The target is Tensin 3, tandem duplicate 1, from Cyprinus carpio.

Target sequence: MAEESEFDLDYITERIIGISFHQSCTEQTYQHNLHSITQMLQSKHADRYMVINLTERSDDLSRMNHRVVDLGWPERHAPSLHLLCSVCKNMDRWLRAYSENVLLLHCKGCKDRVGVVISSYIQLANVSTSDEHALDLYSMKKFCRDKMVNLMTPSQKR

Starting minibinder sequence: PSMKDLLLGLLRRLAAFLKKKVEESGYLSPEVREAIRRAEDIINNPDEADIKEVEAVIQQVLDALQEVMEAKNQ

Computed backbone of the complex, before any changes:
Amino acid sequence: MAEESEFDLDYITERIIGISFHQSCTEQTYQHNLHSITQMLQSKHADRYMVINLTERSDDLSRMNHRVVDLGWPERHAPSLHLLCSVCKNMDRWLRAYSENVLLLHCKGCKDRVGVVISSYIQLANVSTSDEHALDLYSMKKFCRDKMVNLMTPSQKR
Amino acid sequence: PSMKDLLLGLLRRLAAFLKKKVEESGYLSPEVREAIRRAEDIINNPDEADIKEVEAVIQQVLDALQEVMEAKNQ
């Protein structure tokens, strides 16, 4: 019950959080856990966070959070490159607007979308070379390495 | 870095992710195989592809990723 947890939550960096609700999650469990997560976010980050929804629109998500971006990324469809660029631009603009701004990448049923977005952000965003941004970049690359990219073809270990 | 360099980096990351998902799932279709092949061709000879070709192959890799993820969720 506890955990299995109808969701996974990761601080990918100190300012980028990924949350993925499992596809088997009942609506009641989703509402309960989303409420708890929302309270935690408000406690830790006040109103300085923005939710980017990577899956179907959720009335509960919009009701509990005042700053939600719905991308229109359809279920069971690949994102277009245009959509990925647009997401990355929104993320970069928000994170640069104020140093304490936080992003929540929300998925219901499609957790691999977080990895796709983070991987795209690493390559498409203008990331500063400050020590803090270098640590953020390292954390994002580590997240992608652990979730998306381990060398699967021996000859390409790079 | 140029826009093409950024897109090549993106292609490398997404192609690697696609290969990992194929290995994990055991799912491989002709479309997925072709996406990997085209991605590797560009990665190995980047000067021979223009930006529009890189974009098209990125989209093909994204489509293949979705196909593999759908098969995994079955």
């Amino acid at each position: 019950m506890a955990e299995e947890s109808e969701f996974d939550l990761d601080y990918i960096t100190e300012r980028i959080i990924g949350i993925s609700f499992h596809q088997s999650c009942t609506e009641q469990t989703y509402q309960h856990n989303l409420h708890s997560i929302t309270q935690m976010l408000q406690s830790k980050h006040a109103d300085r966070y923005m939710v980017i929804n990577l899956t179907e629109r959720s009335d509960d998500l919009s009701r509990m959070n005042h700053r939600v971006v719905d991308l229109g990324w359809p279920e069971r469809h690949a994102p277009s490159l245009h959509l990925l660029c647009s997401v990355c631009k929104n993320m970069d603009r928000w994170l640069r607007a104020y140093s304490e701004n936080v992003l929540l990448l929300h998925c219901k049923g499609c957790k691999d979308r977080v990895g796709v977005v983070i991987s795209s952000y690493i390559q498409l965003a203008n990331v500063s070379t400050s020590d803090e941004h270098a640590l953020d970049l390292y954390s994002m690359k580590k997240f992608c390495r652990d979730k998306m990219v381990n060398l699967m073809t021996p000859s390409q270990k790079r | 870095p140029s826009m093409k360099d950024l897109l090549l980096g993106l292609l490398r990351r997404l192609a690697a992710f696609l290969k990992k998902k194929v290995e994990e799932s055991g799912y491989l279709s002709p479309e997925v195989r072709e996406a990997i092949r085209r991605a590797e061709d560009i990665i190995n000879n980047p000067d021979e592809a223009d930006i529009k070709e890189v974009e098209a192959v990125i989209q093909q890799v994204l489509d293949a990723l979705q196909e593999v993820m759908e098969a995994k969720n079955q």

None of these binders has been made or tested, so every structure and binding effect here is a prediction.

## Variant 1: Leu10, Glu23, Glu70

If the binder gets phenylalanine in place of Leu10, aspartate in place of Glu23 and serine in place of Glu70, predicted binding drops sharply. On binder helix 1, Leu10 rests against target Ser120, Gln123 and Leu124. Phenylalanine keeps these and adds target Leu84, but the binder shifts, perhaps to accommodate the ring. On helix 3, serine loses Glu70's contact with target Arg76, while position 23 has no lasting contact either way. The starting design remains the parent, the best design so far and the base for the next variant.

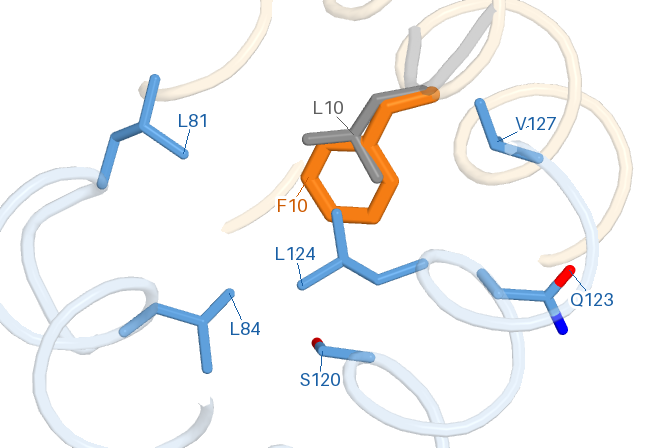
Phenylalanine (new, orange) in place of Leu10 (old, gray) near target Leu84, Ser120, Gln123 and Leu124 (blue), with the old binder laid onto the new pose. Each close-up shows one of several predicted models, with close polar atoms joined by dashes; the description keeps to bonds found in a majority of the models.

## Variant 2: Phe17, Gln59

With tyrosine in place of Phe17 and aspartate in place of Gln59, computed affinity falls far below the parent's. The helix 1 ring keeps target Met148 but loses Val116. On helix 3, Gln59 hydrogen-bonds to the target backbone at Pro79 and Leu81 and touches Ser80. Aspartate keeps only the Leu81 bond, probably because it is shorter and lacks glutamine's hydrogen-bond donor.

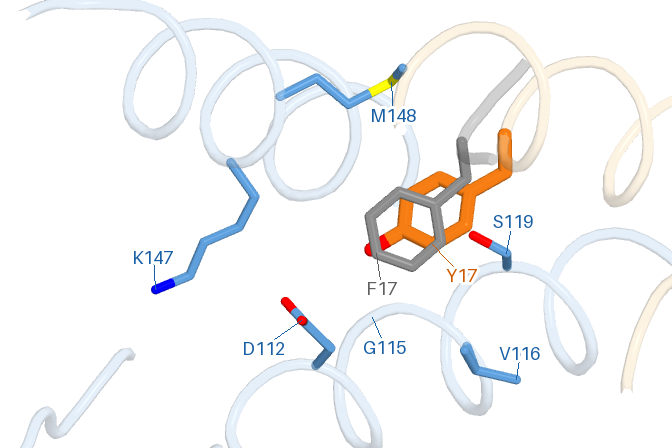
Tyrosine in place of Phe17, near target Asp112, Val116 and Met148.

## Variant 3: Leu6, Leu62

Were the binder to take on phenylalanine in place of Leu6 and glutamine in place of Leu62, the expected result would be a large loss of binding. In the parent, Leu6 on helix 1 grazes target Gln123 and Leu124, and Leu62 on helix 3 meets target Leu84. The variant cannot be placed reliably, but a polar amide may be a poor substitute in that leucine pairing.

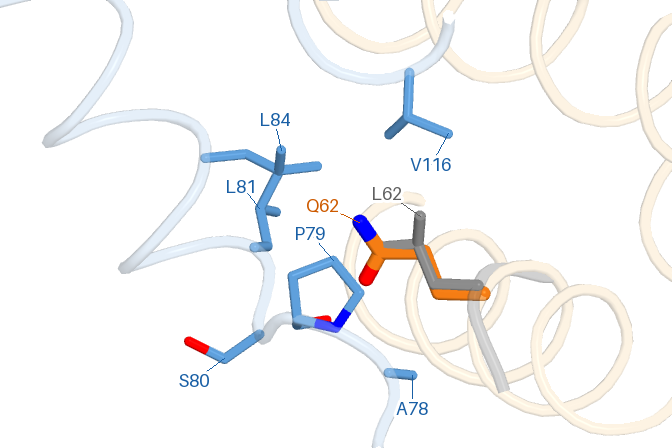
Glutamine in place of Leu62, overlaid on the parent's pose near target Pro79, Leu81 and Leu84.

## Variant 4: Lys20, Met69

Tyrosine in place of Lys20, with histidine in place of Met69, is predicted to favor complex formation. On helix 1, tyrosine keeps lysine's partners, target Met148 and Val149, and a ring may suit these nonpolar groups better. On helix 3, position 69 trades target Asp112 for Cys110. Binder Phe17 also gains target Val149, while binder Arg13 loses target Ser119. Neither change can take sole credit, and both enter the new parent.

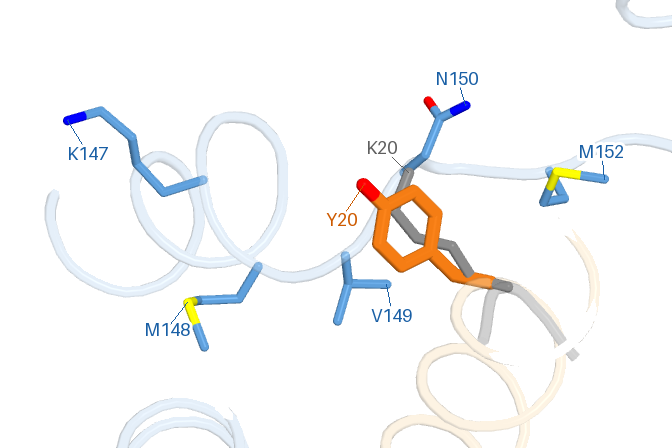
Tyrosine in place of Lys20, near target Lys147, Met148 and Val149.

## Variant 5: Leu10, Glu55, Glu70

If the binder carries valine in place of Leu10, phenylalanine in place of Glu55 and aspartate in place of Glu70, modelled binding goes down steeply. In the parent, Glu55 on helix 3 leans on target Leu81, and Glu70 forms a salt bridge with target Arg76. The new contacts are uncertain, though valine may be too short to fill Leu10's place against the target helix.

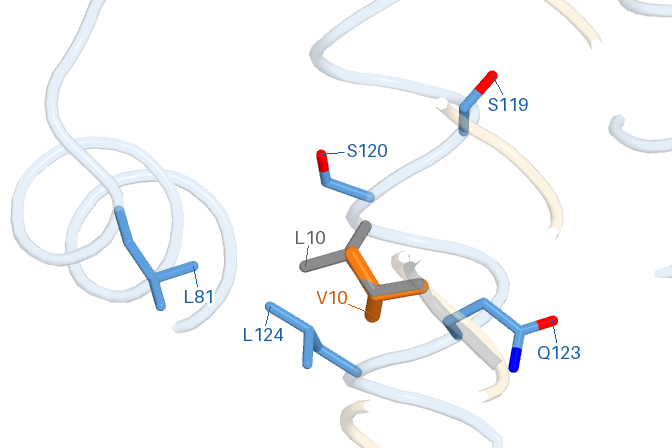
Valine in place of Leu10, overlaid on the parent's pose near target Ser120, Gln123 and Leu124.

## Variant 6: Glu55, Glu70

This variant has tryptophan in place of both Glu55 and Glu70; predicted affinity is far lower than the parent's. The glutamates contact target Leu81 and Arg76, respectively. Large, rigid rings might crowd either site, but without a dependable model of the complex, that remains a guess.

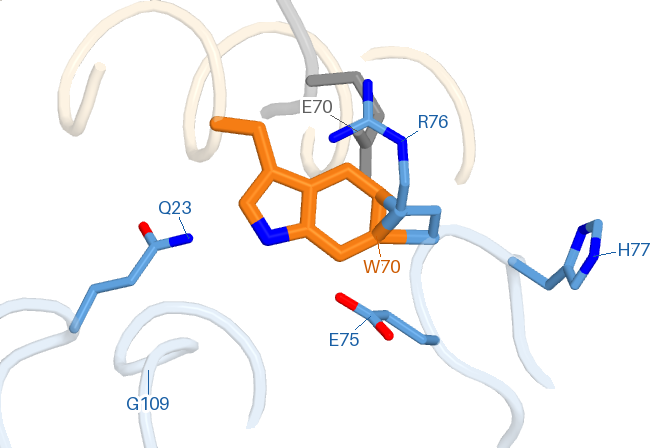
Tryptophan in place of Glu70, near target Glu75, Arg76 and His77.

## Variant 7: Leu10, Phe17

Were the binder to adopt phenylalanine in place of Leu10 and tryptophan in place of Phe17, the result would be a loss of predicted binding. Phe10 adds target Leu81 and Leu84 to leucine's contacts. Trp17 keeps target Val116 and Met148 and gains Leu151, but gives up Asp112, Gly115 and Val149. Binder Arg13, Tyr20 and Lys21 also shed contacts, suggesting that the bigger rings disturb the fit along helix 1.

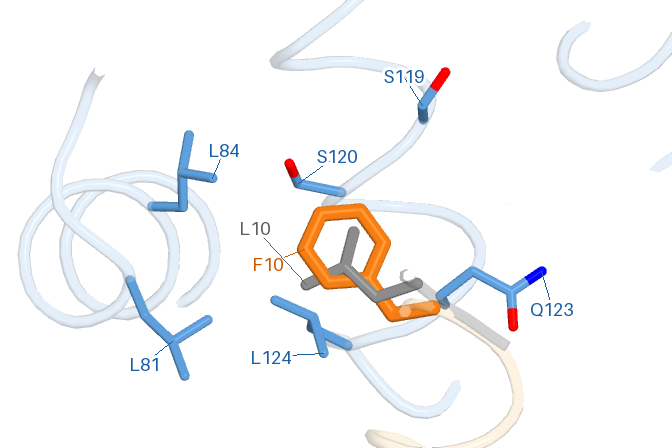
Phenylalanine in place of Leu10, near target Leu81, Leu84, Ser120 and Leu124.

## Variant 8: Leu6, Leu65

Asparagine in place of Leu6, with lysine in place of Leu65, is expected to strongly disfavor complex formation. Leu6 only brushes target Gln123, and Leu65 on helix 3 just reaches target Val116. Such light contacts do not explain the loss, and the variant's placement is uncertain. The leucines may instead help hold the binder's own fold together.

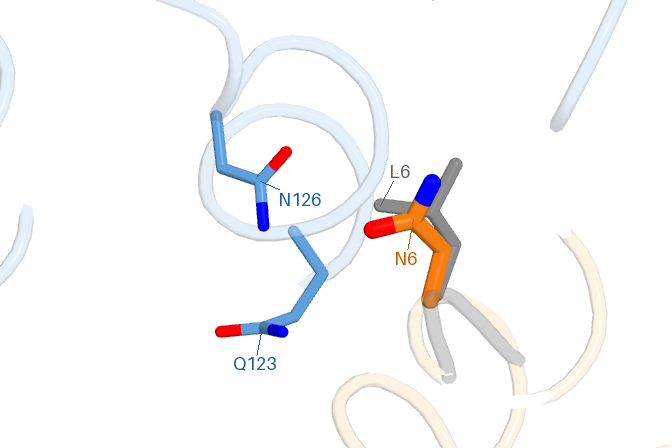
Asparagine in place of Leu6, overlaid on the parent's pose near target Gln123 and Asn126.

## Variant 9: Arg13, Ile58, Gln59, Gln66

If the binder receives lysine in place of Arg13, tyrosine in place of both Ile58 and Gln59, and arginine in place of Gln66, computed binding plunges. In the parent, Arg13 meets target Ile122 and Gln123. Along helix 3, Ile58 touches target Leu81, Gln59 bonds to the target backbone, and Gln66 lies along target Arg76, His77 and Ala78. No reliable arrangement emerges, though crowding by the tyrosines and repulsion from target Arg76 are both plausible.

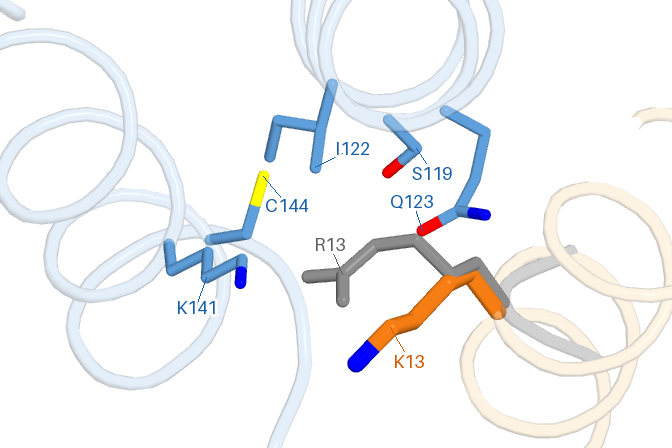
Lysine in place of Arg13, overlaid on the parent's pose near target Ile122, Gln123 and Lys141.

## Variant 10: Ile58, Leu62, Gln66

With leucine in place of Ile58, tryptophan in place of Leu62 and glutamate in place of Gln66, predicted affinity decreases greatly relative to the parent. The original residues line the target between Arg76 and Leu84, with Leu62 against target Pro79 and Leu84. Tryptophan may be too large there, but the new contacts are unresolved and any of the changes could be responsible.

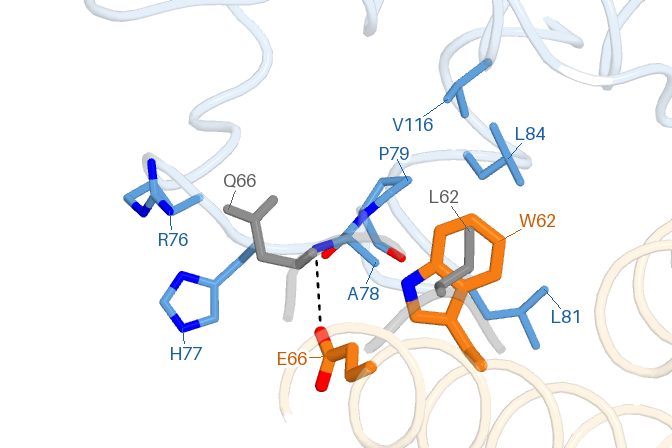
Tryptophan in place of Leu62 and glutamate in place of Gln66, near target Arg76, Ala78, Pro79 and Leu84.

## Variant 11: Leu6, Glu70, Asn73

Were the binder to take on glutamate in place of Leu6, glycine in place of Glu70 and lysine in place of Asn73, modelled binding would suffer badly. Position 6 remains a light contact. At the end of helix 3, Lys73 turns a faint touch on target Gln23 into a hydrogen bond and also bonds to the target's Gly109 backbone. These gains appear to be outweighed: glycine abandons target Arg76 and may loosen the helix, while binder Phe17 and Lys21 lose target Asp112.

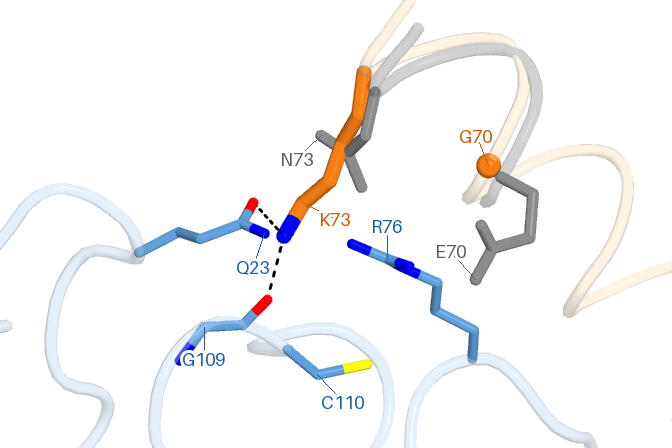
Lysine in place of Asn73 and glycine in place of Glu70, near target Gln23, Arg76 and Gly109.

## Variant 12: Pro1, Gln59

Tryptophan in place of Pro1, with tyrosine in place of Gln59, is predicted to weigh heavily against complex formation. Pro1, at the binder's tip, has no lasting target contact. Suspicion therefore falls on losing Gln59's bonds to the target backbone at Pro79 and Leu81, although the variant's structure is too uncertain to confirm it.

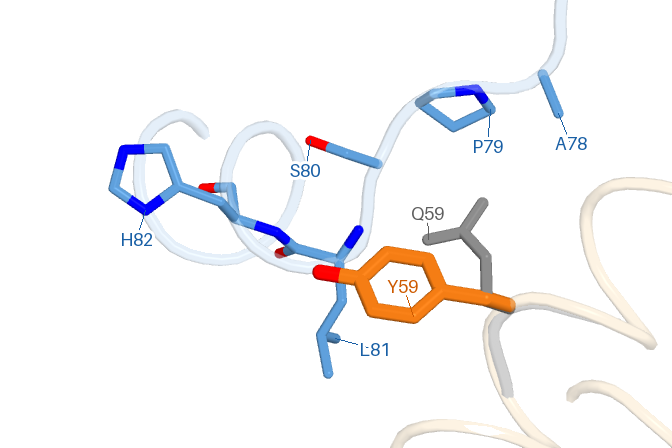
Tyrosine in place of Gln59, overlaid on the parent's pose near target Pro79, Ser80 and Leu81.

## Variant 13: Pro1, Ala16, His69

If the binder gets serine in place of Pro1, glycine in place of Ala16 and methionine in place of His69, predicted binding goes up. Position 1 stays off the interface, glycine drops a faint contact with target Val149, and the restored Met69 trades target Cys110 for Asp112.

The gain may come indirectly from helix 1. Arg13 forms a salt bridge with target Asp136, while Phe17 and Tyr20 leave target Val149 and reach target Phe143 and Cys144, respectively. This variant becomes the parent.

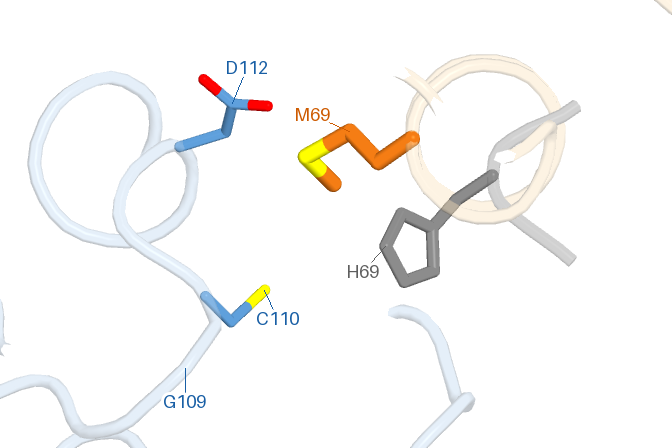
Methionine in place of His69, near target Gly109, Cys110 and Asp112.

## Variant 14: Leu10, Phe17, Gln66, Glu70

This variant puts lysine in place of Leu10, tyrosine in place of Phe17, isoleucine in place of Gln66 and glutamine in place of Glu70; computed affinity ends up far below the parent's. The replaced residues touch target Leu124, Phe143, His77 and Arg76, among others, and the variant has no trustworthy placement. Burying a charge at position 10 is one plausible cost, but the changes cannot be judged separately.

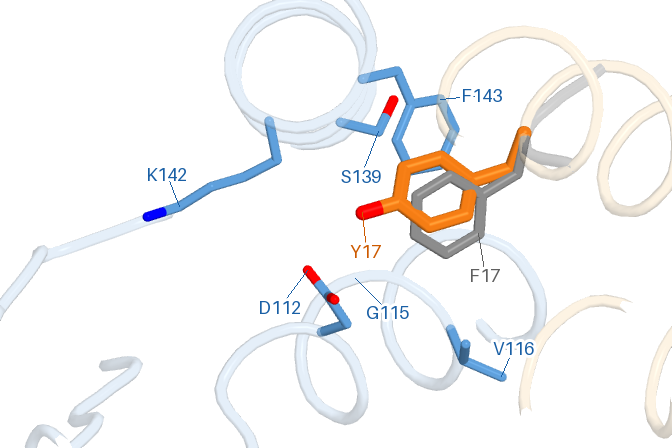
Tyrosine in place of Phe17, overlaid on the parent's pose near target Asp112, Val116 and Phe143.

## Variant 15: Arg13, Tyr20

Were the binder to adopt tyrosine in place of Arg13 and isoleucine in place of Tyr20, the expected result would be much weaker binding. Position 13 keeps target Ser119 but loses Ile122 and the Asp136 salt bridge. Position 20 exchanges target Phe143 and Cys144 for Met148. The binder moves, and even its distant Glu70 loses the salt bridge to target Arg76, so the cost may be spread across the interface.

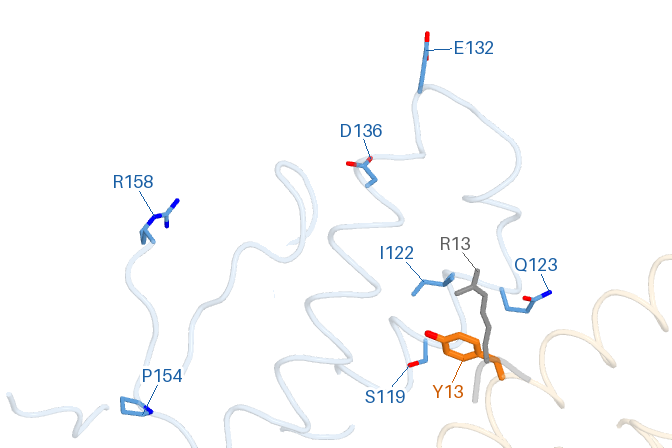
Tyrosine in place of Arg13, near target Ser119, Ile122 and Asp136.

## Variant 16: Phe17, Lys21, Asp63, Glu70

Together, tyrosine in place of Phe17, leucine in place of Lys21, asparagine in place of Asp63 and glutamine in place of Glu70 are predicted to favor complex formation. As the binder resettles, the ring at 17 leaves target Phe143 for Gly115, Val116 and Met148, and hydrogen-bonds to target Asp112. Leu21 presses against that aspartate, which lysine only grazes. Position 63 still just brushes target Ala78, and Gln70 touches target Arg76 without a salt bridge.

Binder Arg13 also loses its salt bridge and approaches the target's like-charged Lys141, but the fit around target Asp112 may compensate. All four changes enter the parent, including two seen earlier in losing combinations.

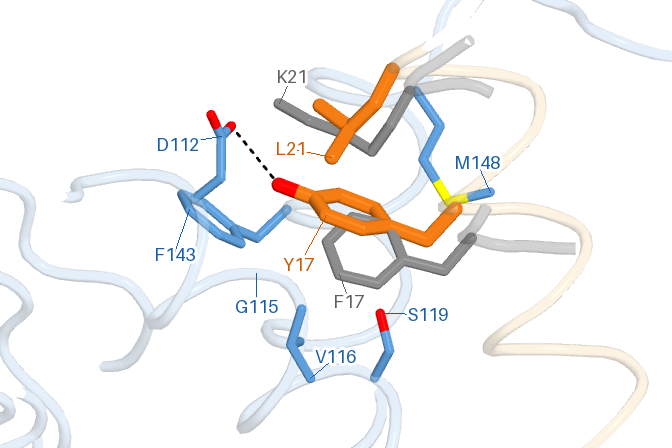
Tyrosine in place of Phe17 and leucine in place of Lys21, near target Asp112, Gly115, Val116 and Met148.

## Variant 17: Gly16, Asn63, Asn73

If the binder carries alanine in place of Gly16, arginine in place of Asn63 and serine in place of Asn73, modelled binding stays about flat. Position 16 remains marginal, and arginine makes fuller contact with target Ala78. Serine loses Asn73's bond to the target's Gly109 backbone, while binder Gln66 loses hydrogen bonds to target Glu75 and Arg113. Gains and losses may cancel, and the parent stays.

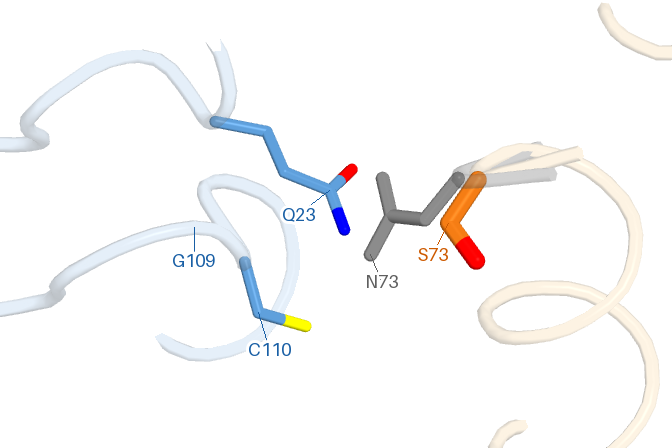
Serine in place of Asn73, near target Gln23, Gly109 and Cys110.

## Variant 18: Leu21, Ile58, Asn63

With arginine in place of Leu21, glutamate in place of Ile58 and tyrosine in place of Asn63, predicted affinity falls far short of the parent's. Arginine might seem a natural partner for target Asp112, where Leu21 sits, but glutamate puts a charge where Ile58 meets the target's nonpolar Leu81. That mismatch may dominate, though the variant's contacts cannot be established.

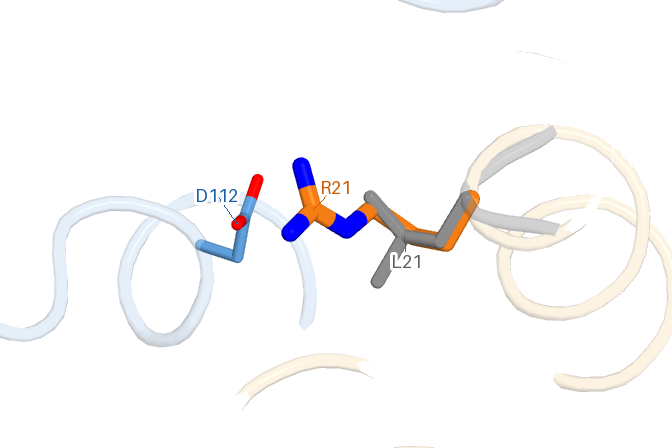
Arginine in place of Leu21, overlaid on the parent's pose near target Asp112.

## The final design

Variant 16 is the best overall, with far better predicted binding than the start and a confidently modelled interface. It carries Ser1, Gly16, Tyr17, Tyr20, Leu21, Asn63 and Gln70, with position 69 back at methionine.

Final sequence: SSMKDLLLGLLRRLAGYLKYLVEESGYLSPEVREAIRRAEDIINNPDEADIKEVEAVIQQVLNALQEVMQAKNQ

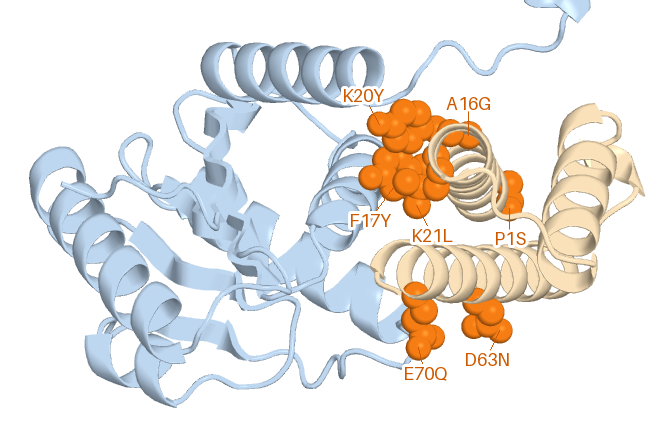
The whole final complex, with the target pale blue, the binder pale orange and side chains that differ from the start as orange spheres.

## What this target wants

On binder helix 1, the predictions favor leucines at 6 and 10 against target Ser120, Gln123 and Leu124, and arginine's long side chain at 13 beside target Ile122. Tyrosine suits 17, where it can cover target Val116 and bond to Asp112, at least alongside Leu21 and the accompanying changes. Another tyrosine at 20 lies against target Lys147, Met148 and Leu151.

On helix 3, they favor medium-sized nonpolar residues at 58 and 62 for target Leu81 and Leu84, and glutamines at 59 and 66 to hydrogen-bond with the target backbone. Methionine at 69 fits beside target Cys110, Asp112 and Arg113. Position 70 does best with glutamate or glutamine reaching target Arg76, and the salt bridge appears optional.

The predictions argue against bulky rings at 10, 55, 58, 59 and 62, polar or charged replacements for Leu6, Leu10, Ile58, Leu62 and Leu65, and short side chains at 70. Because every variant combines changes, each of these preferences is an inference.